Mutating an antibody Fv against RNA polymerase subunit sigma-70

Target, RNA polymerase subunit sigma-70 from Streptomycetaceae: MGERRTARHIRKSREFEAFAAGASGRLLHAATLLTAERAPHNPRARELLTAALADTYASWERLRGGDPYDHARQILATRFARTAWRHRRGGHGPLAVLHTQERLVLVLRVYEGVAEEQTAAQLGMATERVRTLHARGAGTLLRPPRTAPRGRPEPAARGPLPS

Starting Fv, numbered sequentially along its heavy (H:) and light (L:) chains: VH: EVQLLESGGGLVQPGGSLRLSCAASGFLSSNDDMSWVRQAPGKGLEWVSTIDLDSGSTYDAESVKGRFTISRDNSKNTLYLQMNSLRAEDTAVYYCAKLVYPDDNPLGSPYFDPWGQGTLVTVSS VL: QSALTQPRSVSGSPGQSVTISCTGTRSDIGGYFSVSWYQQHPGKAPKVIIYDVSKRPSGVPDRFSGSKSGNTASLTISGLQAEDEADYYCSANGDGTILFGGGTKVTVL

Predicted starting complex, target first:
């Protein structure tokens, strides 16, 4: 009885460590794009990753044989969405100019390659909303920076709709 | 059913310091945050500071950054606001409030519920 | 200090409807962020009456309703009653801060 629990616990720890070693670099980079931090000074991105990995570990037996990376990414994305108010527009990295919902959609759609319908399902939003946020974010990134008065950039940037 | 009770307000000179306390009765979920919100006499509401109960990370309004420090005592279910370098414009009723993240919308912004009754801080010569 | 613009006051007779607007000076209300509304009676703490644009917490009467269009959120009080006389604040969260409107005094005539 104790041997089965001990063997199961050792297997769980070994399997999770292998998963985390393979996944953490990419997930941390995704989180850092979202928070607009600059590594190694990315404590908010590390907080998101830690929460996602902790949830994945707690759910490991359910997730083994499935897609634990997809689970961890979904937890990370959902937690960022709920706490997005904490992050200023601006900061560091290529997505810093974007609103946080635009960052979220671009990270899932472009960086992580998640399909539009899957992105919509994971974020609990309409597919049309995902498409709009993708187009607005991409349009903003393809334009030269505007010379604007002090304050937040306006979402009036225009460009060809991608895809 | 969380209830919040602030204390520690009073009269203080400019440049002085004061520490506010907020005693919470009932369960505080680590999924929510705790905050201070202030209201100058006859004026509107202003967010001051927030602490994430899970990570301990803190977030401050620009008007108080570097002068005020939000913290909590893990053993007493108590929130604090250490206020240093006080100015006349810091005169206000200070409310403790829980910042709730809605479960029914993953993208929904958080909101304040419940609020304490407030404690008055007066900064005057 | 207030980035959200509300009218200073509105008034109505009992049984009528009043609407309070909340307009962002930034585009952060306009489809990216949710709005919440708070009621404050004189000498009392604020109380949330609307969250996530249009949702009511338990115990808030259904005569309070919220909506949003473009950069403007609206709180409507239908069937106005004497106890609705209070100050009302909108709030929006984003860009590293939490913003409140300047407040609207509702007077019941």
């Amino acid at each position: 009885m104790g041997e089965r629990r001990t063997a199961r616990h050792i297997r769980k720890s070994r399997e999770f460590e292998a998963f985390a070693a393979g996944a953490s670099g990419r997930l941390l980079h995704a989180a850092t794009l979202l928070t607009a931090e600059r590594a190694p000074h990315n404590p908010r991105a590390r907080e998101l990753l830690t929460a996602a990995l902790a949830d994945t570990y707690a759910s490991w037996e359910r997730l083994r044989g499935g897609d634990p990376y997809d689970h961890a990414r979904q937890i990370l994305a959902t937690r960022f969405a709920r706490t997005a108010w904490r992050h200023r527009r601006g900061g560091h990295g290529p997505l810093a100019v974007l609103h946080t919902q635009e960052r979220l959609v671009l990270v899932l759609r472009v960086y992580e390659g998640v399909a539009e319908e899957q992105t919509a399902a994971q974020l609990g939003m309409a597919t049309e909303r995902v498409r709009t946020l993708h187009a607005r974010g991409a349009g903003t990134l393809l334009r030269p920076p505007r010379t604007a008065p002090r304050g937040r950039p306006e979402p009036a940037a225009r460009g060809p709709l991608p895809s | 059913e969380v209830q919040l009770l602030e204390s520690g307000g009073g009269l203080v000179q400019p440049g002085g310091s004061l520490r506010l306390s907020c005693a919470a009765s009932g369960f505080l979920s680590s999924n929510d945050d705790m905050s201070w919100v202030r209201q100058a006499p006859g004026k509107g509401l202003e967010w001051v500071s927030t602490i994430d109960l899970d990570s301990g990370s803190t977030y401050d309004a620009e008007s108080v950054k570097g002068r005020f420090t939000i913290s909590r005592d893990n053993s007493k279910n108590t929130l604090y606001l250490q206020m240093n370098s006080l100015r006349a414009e810091d005169t206000a009723v200070y409310y403790c409030a829980k910042l709730v993240y809605p479960d029914d919308n993953p993208l929904g912004s958080p909101y304040f519920d419940p609020w304490g009754q407030g404690t008055l801080v007066t900064v005057s010569s | 200090q207030s980035a959200l613009t509300q009218p200073r006051s509105v008034s109505g007779s009992p049984g009528q409807s009043v609407t309070i607007s909340c307009t962002g000076t930034r585009s952060d209300i306009g489809g990216y962020f949710s709005v919440s509304w708070y009621q404050q009676h004189p000498g009392k703490a604020p109380k949330v009456i609307i969250y996530d644009v249009s949702k009511r917490p338990s115990g808030v009467p259904d005569r309070f309703s919220g909506s949003k269009s473009g950069n403007t959120a609206s709180l409507t009080i239908s069937g106005l009653q004497a106890e609705d006389e209070a100050d009302y604040y909108c709030s929006a969260n984003g860009d590293g801060t939490i913003l409140f409107g300047g407040g609207t005094k509702v007077t019941v005539l």

Every structure and effect on binding described here was computationally predicted, not measured.

Variant 1. H:Asp54→Lys + H:Tyr101→Gly + H:Pro110→Val + L:Asp95→Leu replaced residues contacting the target's Arg79, Arg82, Thr83, Trp85, Arg86 and Arg89 (target residues carry no prefix). The variant was predicted to rank far below its parent, the starting design. It could not be placed reliably on the target, so no mutation could be singled out.

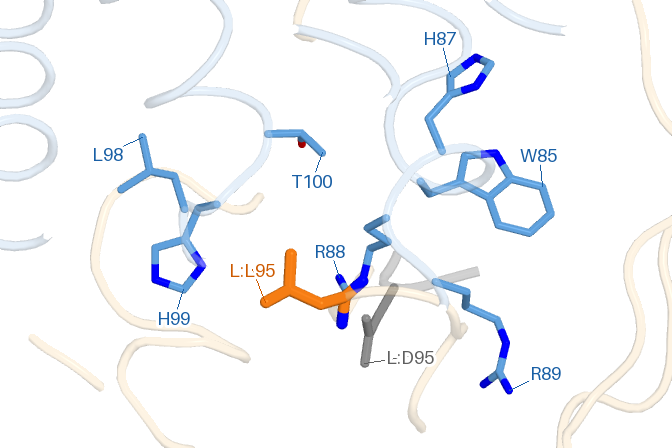
L:Asp95→Leu near Arg88 and Arg89, with the old side chain gray, the new one orange and target residues blue. Here and below, any dashes link polar atoms that lie close in one sampled model; some don't hold up in repeat predictions, and the text doesn't count them.

Variant 2. L:Asn93→Leu + L:Thr97→Ser changed CDR-L3, where the asparagine rested against Trp85 and the threonine grazed it. Predicted binding went up, and this became the parent. Both contacts persisted in a shifted pose, L:Ser27 gained a backbone hydrogen bond with Arg89, and H:Ser55 lost its bond to Glu47. Nonpolar leucine may suit the indole ring better, though it was not tested alone.

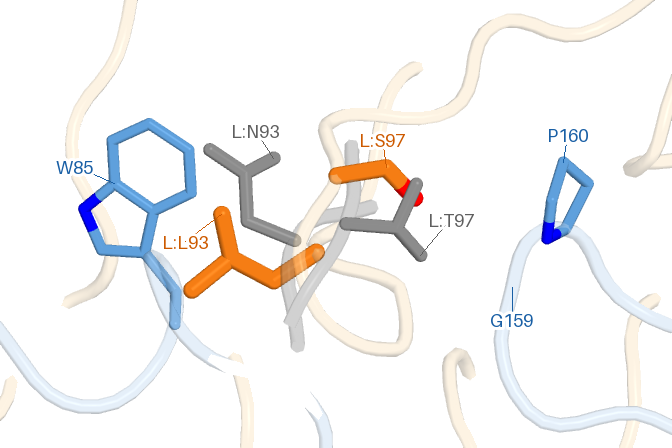
L:Asn93→Leu + L:Thr97→Ser beside Trp85.

Variant 3. H:Thr50→His + H:Leu107→Ile altered a CDR-H2 contact with Trp85 and a CDR-H3 contact with Ala81 and Met125. The modelled association deteriorated. Both positions kept their partners and the isoleucine added Gln101, but H:Trp47 and H:Pro110 left Trp85. Disturbed packing around that ring may have contributed.

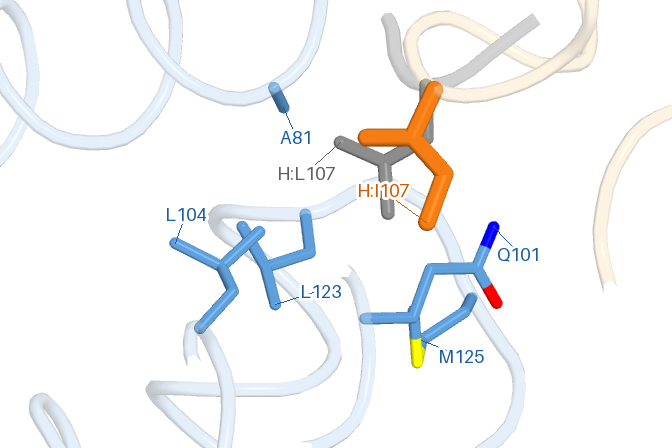
H:Leu107→Ile among Ala81, Gln101 and Met125.

Variant 4. H:Thr50→Ile + H:Asp54→Arg + H:Leu107→Phe + L:Tyr32→Ser changed those same positions, an Arg79 salt bridge, and a tyrosine contacting His99, Gln101, Glu102, Arg129, Leu133 and Arg136. In prediction, it performed like the parent. The pose shifted, H:Arg54 sat near the like-charged Arg79, and serine lost the tyrosine's contacts. H:Phe107 additionally reached Gln101 and Leu104, perhaps compensating.

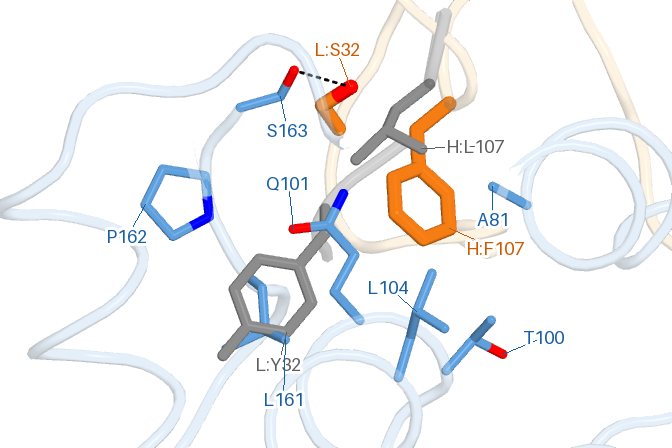
H:Leu107→Phe + L:Tyr32→Ser with Ala81, Gln101, Leu104 and Leu161.

Variant 5. H:Thr50→His + H:Asp103→Glu replaced the threonine against Trp85 and an aspartate that brushed Arg82. Computed binding deteriorated sharply. Histidine still met Trp85, but H:Trp47 and H:Pro110 again withdrew, L:Ser27 released Arg89, and the glutamate found no lasting partner. The contacts did not clearly explain so large a drop.

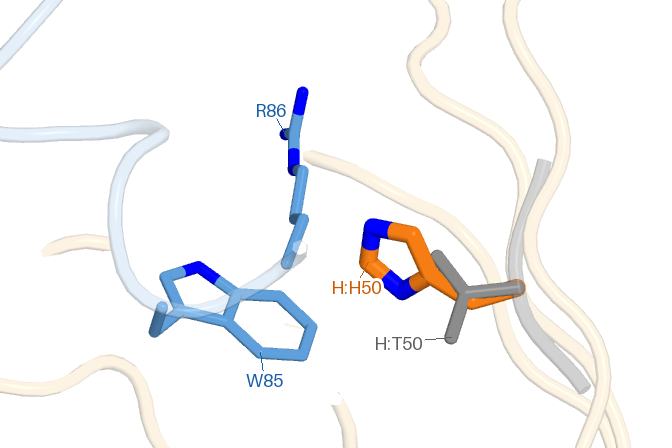
H:Thr50→His beside Trp85 and Arg86.

Variant 6. H:Thr50→His + H:Ser55→Gln + L:Ile29→Val + L:Gly31→Asp combined the same Trp85 position with three that lacked stable target contacts. The variant ranked above the parent as a predicted binder and replaced it. H:Gln55 lay against Arg79 and hydrogen-bonded to it, while L:Asp31 in CDR-L1 formed salt bridges with Arg129 and Arg136. These polar partners for arginines seemed likelier sources of the gain than the histidine, which had accompanied two setbacks.

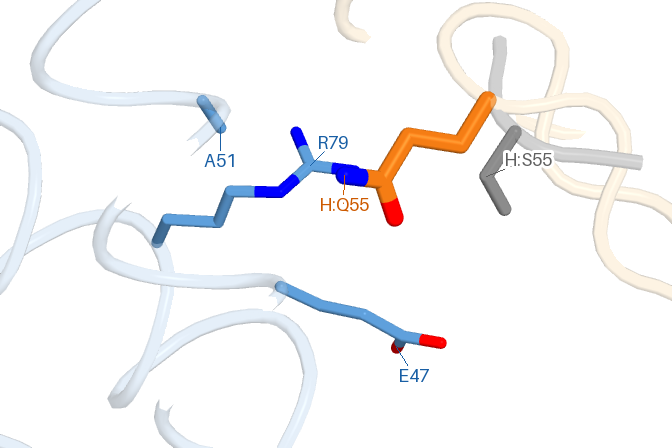
H:Ser55→Gln with Glu47, Ala51 and Arg79.

Variant 7. H:His50→Thr + H:Gln55→Ser + L:Asp31→Tyr + L:Leu93→Asn restored three starting residues at contacts with Trp85 and Arg79, and replaced the aspartate bridging Arg129 and Arg136. The modelled association weakened greatly. L:Tyr31 met His99 and Glu102 instead, H:Ser55 returned to Glu47, and L:Tyr32 lost its bond to Arg136. Abandoning the arginines probably contributed.

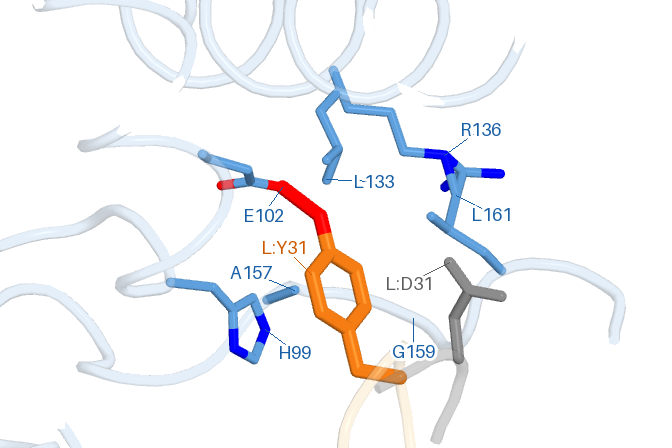
L:Asp31→Tyr with His99, Glu102 and Arg136.

Variant 8. H:Asp103→Glu + H:Leu107→Phe + H:Pro110→Thr + L:Asp28→Gln changed three residues with little or no target contact, plus the leucine nestled among Ala81, Gln101, Leu104, Leu123 and Met125. It was predicted to underperform the parent. Phenylalanine traded Leu123 for Thr100, and H:Gln55 left Arg79. Since variant 4 had tolerated this phenylalanine, its bulk alone was an unconvincing explanation.

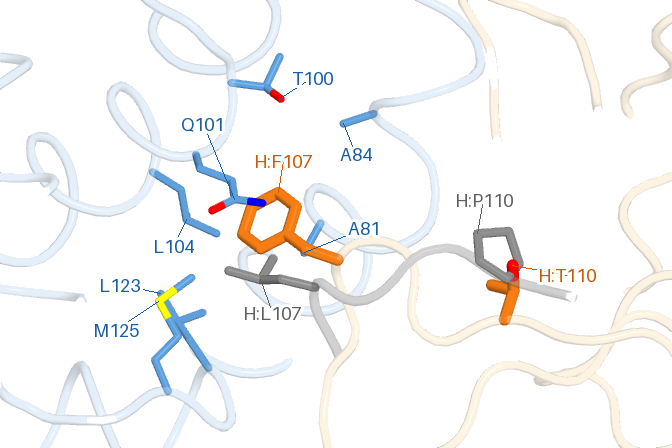
H:Leu107→Phe + H:Pro110→Thr near Ala81, Thr100, Leu104 and Leu123.

Variant 9. H:Asp54→Ser + L:Leu93→Asn removed a salt bridge to Arg79 and the leucine against Trp85. Expected binding went down. Serine only skimmed Arg79, H:Gln55 also lost it, and L:Asp31 parted from Arg129, while asparagine stayed on Trp85. Either the lost charge or a more polar neighbour for the indole could have been responsible.

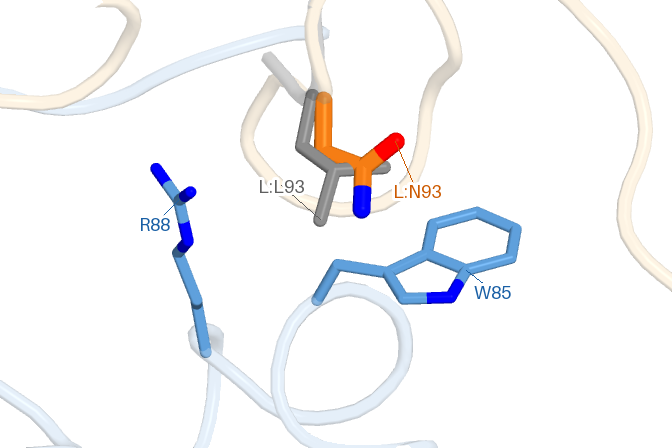
L:Leu93→Asn near Trp85 and Arg88, with the old binder superimposed on the new pose.

Variant 10. L:Gly96→Phe + L:Ser97→Thr replaced a glycine hydrogen-bonded to Trp85, backbone to backbone, and a serine in slight contact with it. The computed association deteriorated severely. Phenylalanine leaned on Arg86, the backbone bond disappeared, and L:Asp95 stopped packing against Arg88. As threonine had been present at the start, suspicion fell on losing glycine, whose small size probably let the backbones meet.

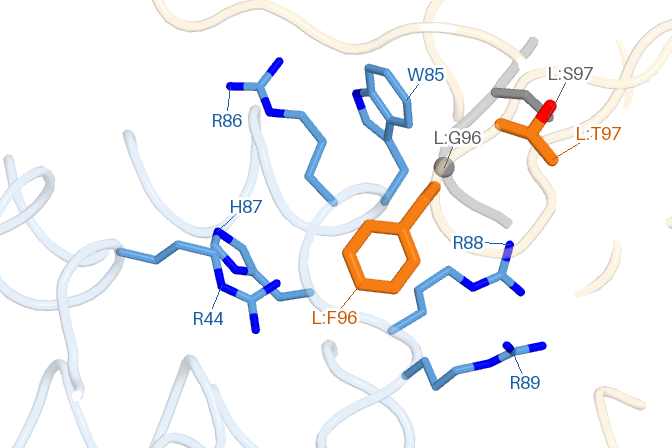
L:Gly96→Phe + L:Ser97→Thr beside Trp85, Arg86 and Arg88.

Variant 11. L:Arg26→Lys + L:Tyr32→Phe changed an arginine near the like-charged Arg89 and the tyrosine hydrogen-bonded to Glu102 and Arg136. The variant fell short of the parent in predicted binding. Lysine made no persistent contact, and phenylalanine kept the ring's packing without those hydrogen bonds. The hydroxyl may have helped in this pose, although H:Gln55 also lost Arg79.

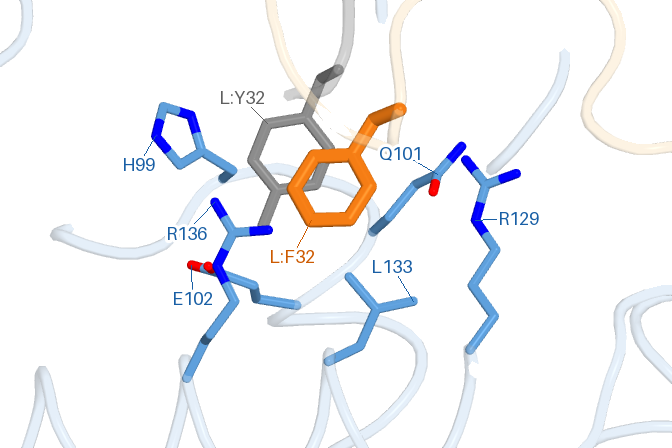
L:Tyr32→Phe among His99, Glu102, Leu133 and Arg136.

Variant 12. H:His50→Tyr + H:Asp52→Asn + H:Asp54→Trp + L:Asp31→Trp replaced a Trp85 neighbour and aspartates paired with Arg79, Arg86, Arg129 and Arg136. Predicted binding fell steeply. The new rings found packing, H:Tyr50 on Trp85 and Arg86, H:Trp54 on Ala51, and L:Trp31 on Thr132 and Arg136, but the aspartates' salt bridges were gone. Added bulk apparently could not replace complementary charge.

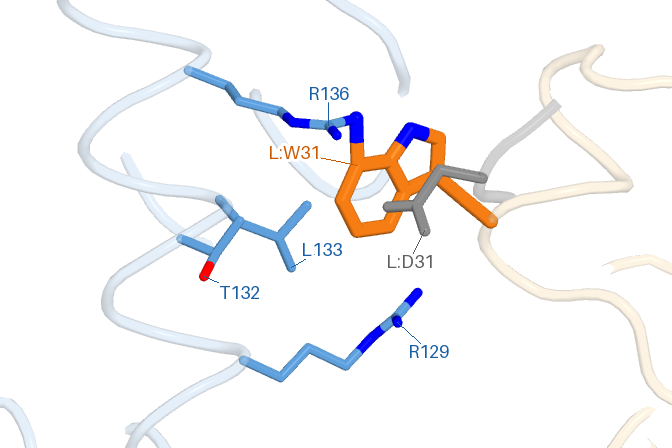
L:Asp31→Trp with Arg129, Thr132 and Arg136.

Variant 13. L:Gly96→Leu + L:Ser97→Trp enlarged the glycine bonded to Trp85's backbone and the serine beside it. The variant ranked far below the parent as a predicted binder. No dependable pose emerged, so crowding near Trp85 remained only a plausible guess.

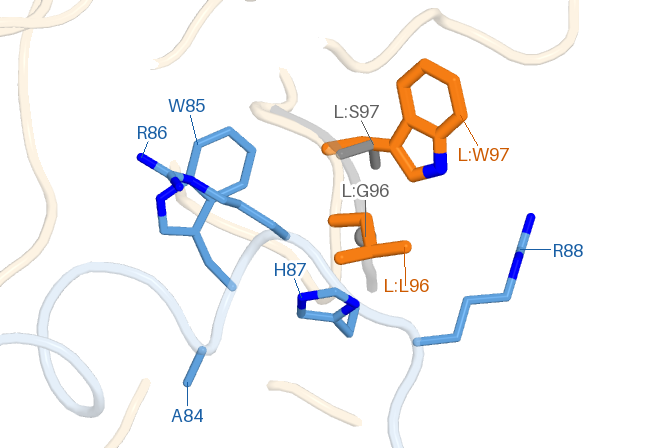
L:Gly96→Leu + L:Ser97→Trp near Trp85 and Arg86, superimposed on the parent's pose.

Variant 14. L:Tyr32→Gln + L:Leu93→Met + L:Gly94→Lys + L:Asp95→Glu changed the widely connected tyrosine, two neighbours of Trp85, and an aspartate touching Arg88 and bonded to Arg89's backbone. Computed binding went down sharply. Glutamine retained only His99, glutamate lost the backbone bond, methionine stayed on Trp85, and lysine hardly met it. Because variant 4 had tolerated losing the tyrosine, the CDR-L3 mutations may have shared the blame.

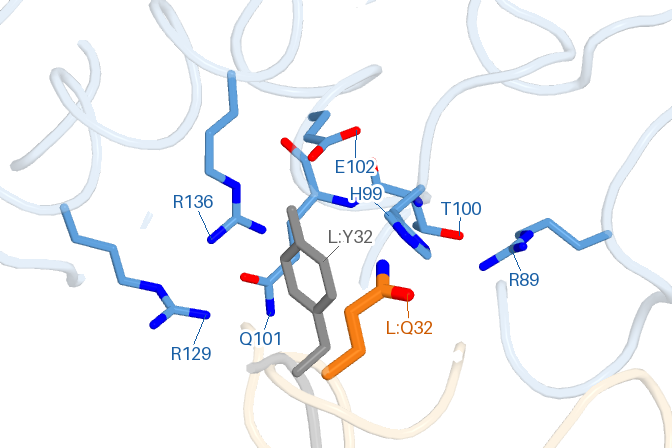
L:Tyr32→Gln with His99, Gln101, Glu102 and Arg136.

Variant 15. L:Asp31→Gly + L:Ser97→Leu replaced the partner of Arg129 and Arg136 and the serine at Trp85's edge. The modelled association became much weaker. Glycine held neither arginine, leucine remained marginal, and H:Gln55 lost its hydrogen bond to Arg79. Together with variants 7 and 12, this suggested that the charge at L:Asp31 mattered, though it was never changed alone.

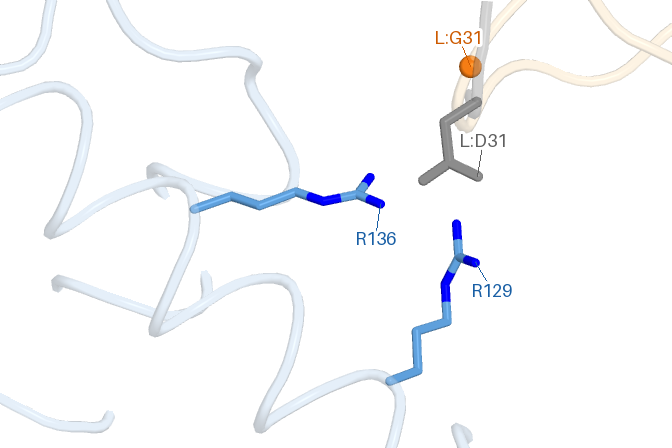
L:Asp31→Gly beside Arg129 and Arg136.

Variant 16. H:His50→Asn + H:Tyr101→Asp + L:Leu93→Thr + L:Gly96→Asp changed residues surrounding Trp85, with the tyrosine also contacting Arg82 and Arg86. It was predicted to underperform the parent by a wide margin. Its placement was too uncertain to read contacts, but polar and charged replacements probably suited the indole poorly.

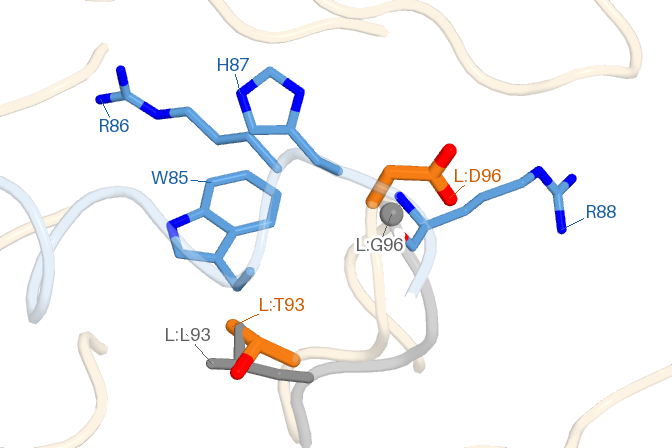
L:Gly96→Asp + L:Leu93→Thr near Trp85 and Arg86, superimposed on the parent's pose.

The best design was variant 6, carrying H:Thr50→His + H:Ser55→Gln + L:Ile29→Val + L:Gly31→Asp + L:Asn93→Leu + L:Thr97→Ser. It was predicted to bind far better than the start, with moderate confidence in its modelled interface.

Final sequence: VH: EVQLLESGGGLVQPGGSLRLSCAASGFLSSNDDMSWVRQAPGKGLEWVSHIDLDQGSTYDAESVKGRFTISRDNSKNTLYLQMNSLRAEDTAVYYCAKLVYPDDNPLGSPYFDPWGQGTLVTVSS VL: QSALTQPRSVSGSPGQSVTISCTGTRSDVGDYFSVSWYQQHPGKAPKVIIYDVSKRPSGVPDRFSGSKSGNTASLTISGLQAEDEADYYCSALGDGSILFGGGTKVTVL

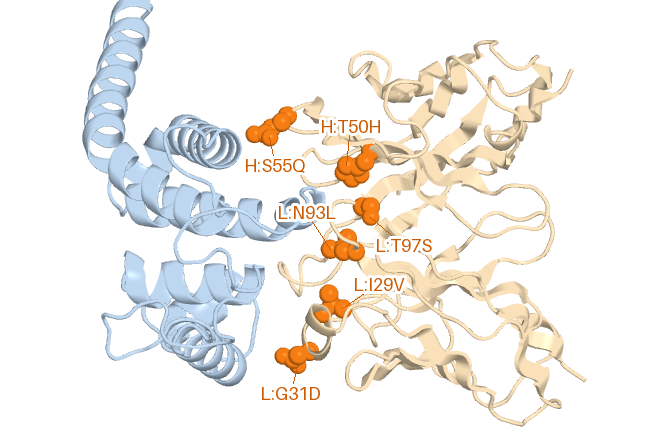
The final complex, with the target pale blue, the binder pale orange and side chains differing from the start as orange spheres.

Because mutations always came in groups, preferences at single positions remained inferences. The predictions favored acidic side chains facing the target's arginines: H:Asp33, H:Asp52 and H:Asp54 around Arg79 and Arg86, and especially L:Asp31 at Arg129 and Arg136. H:Gln55 added a neutral hydrogen-bonding partner for Arg79, and L:Asp95 held Arg89's backbone.

Around Trp85, they favored nonpolar and aromatic neighbours, including L:Leu93, L:Ile98, H:Leu99 and H:Tyr101, with L:Gly96 allowing the backbones to meet. Evidence for H:His50 was mixed. A hydrophobic residue such as H:Leu107 suited the patch around Ala81 and Met125, while L:Tyr32 supplied both packing and hydrogen bonds near Glu102 and Arg136.

The predictions argued against enlarging L:Gly96, shrinking H:Tyr101, or trading the arginine-facing aspartates for aromatic bulk.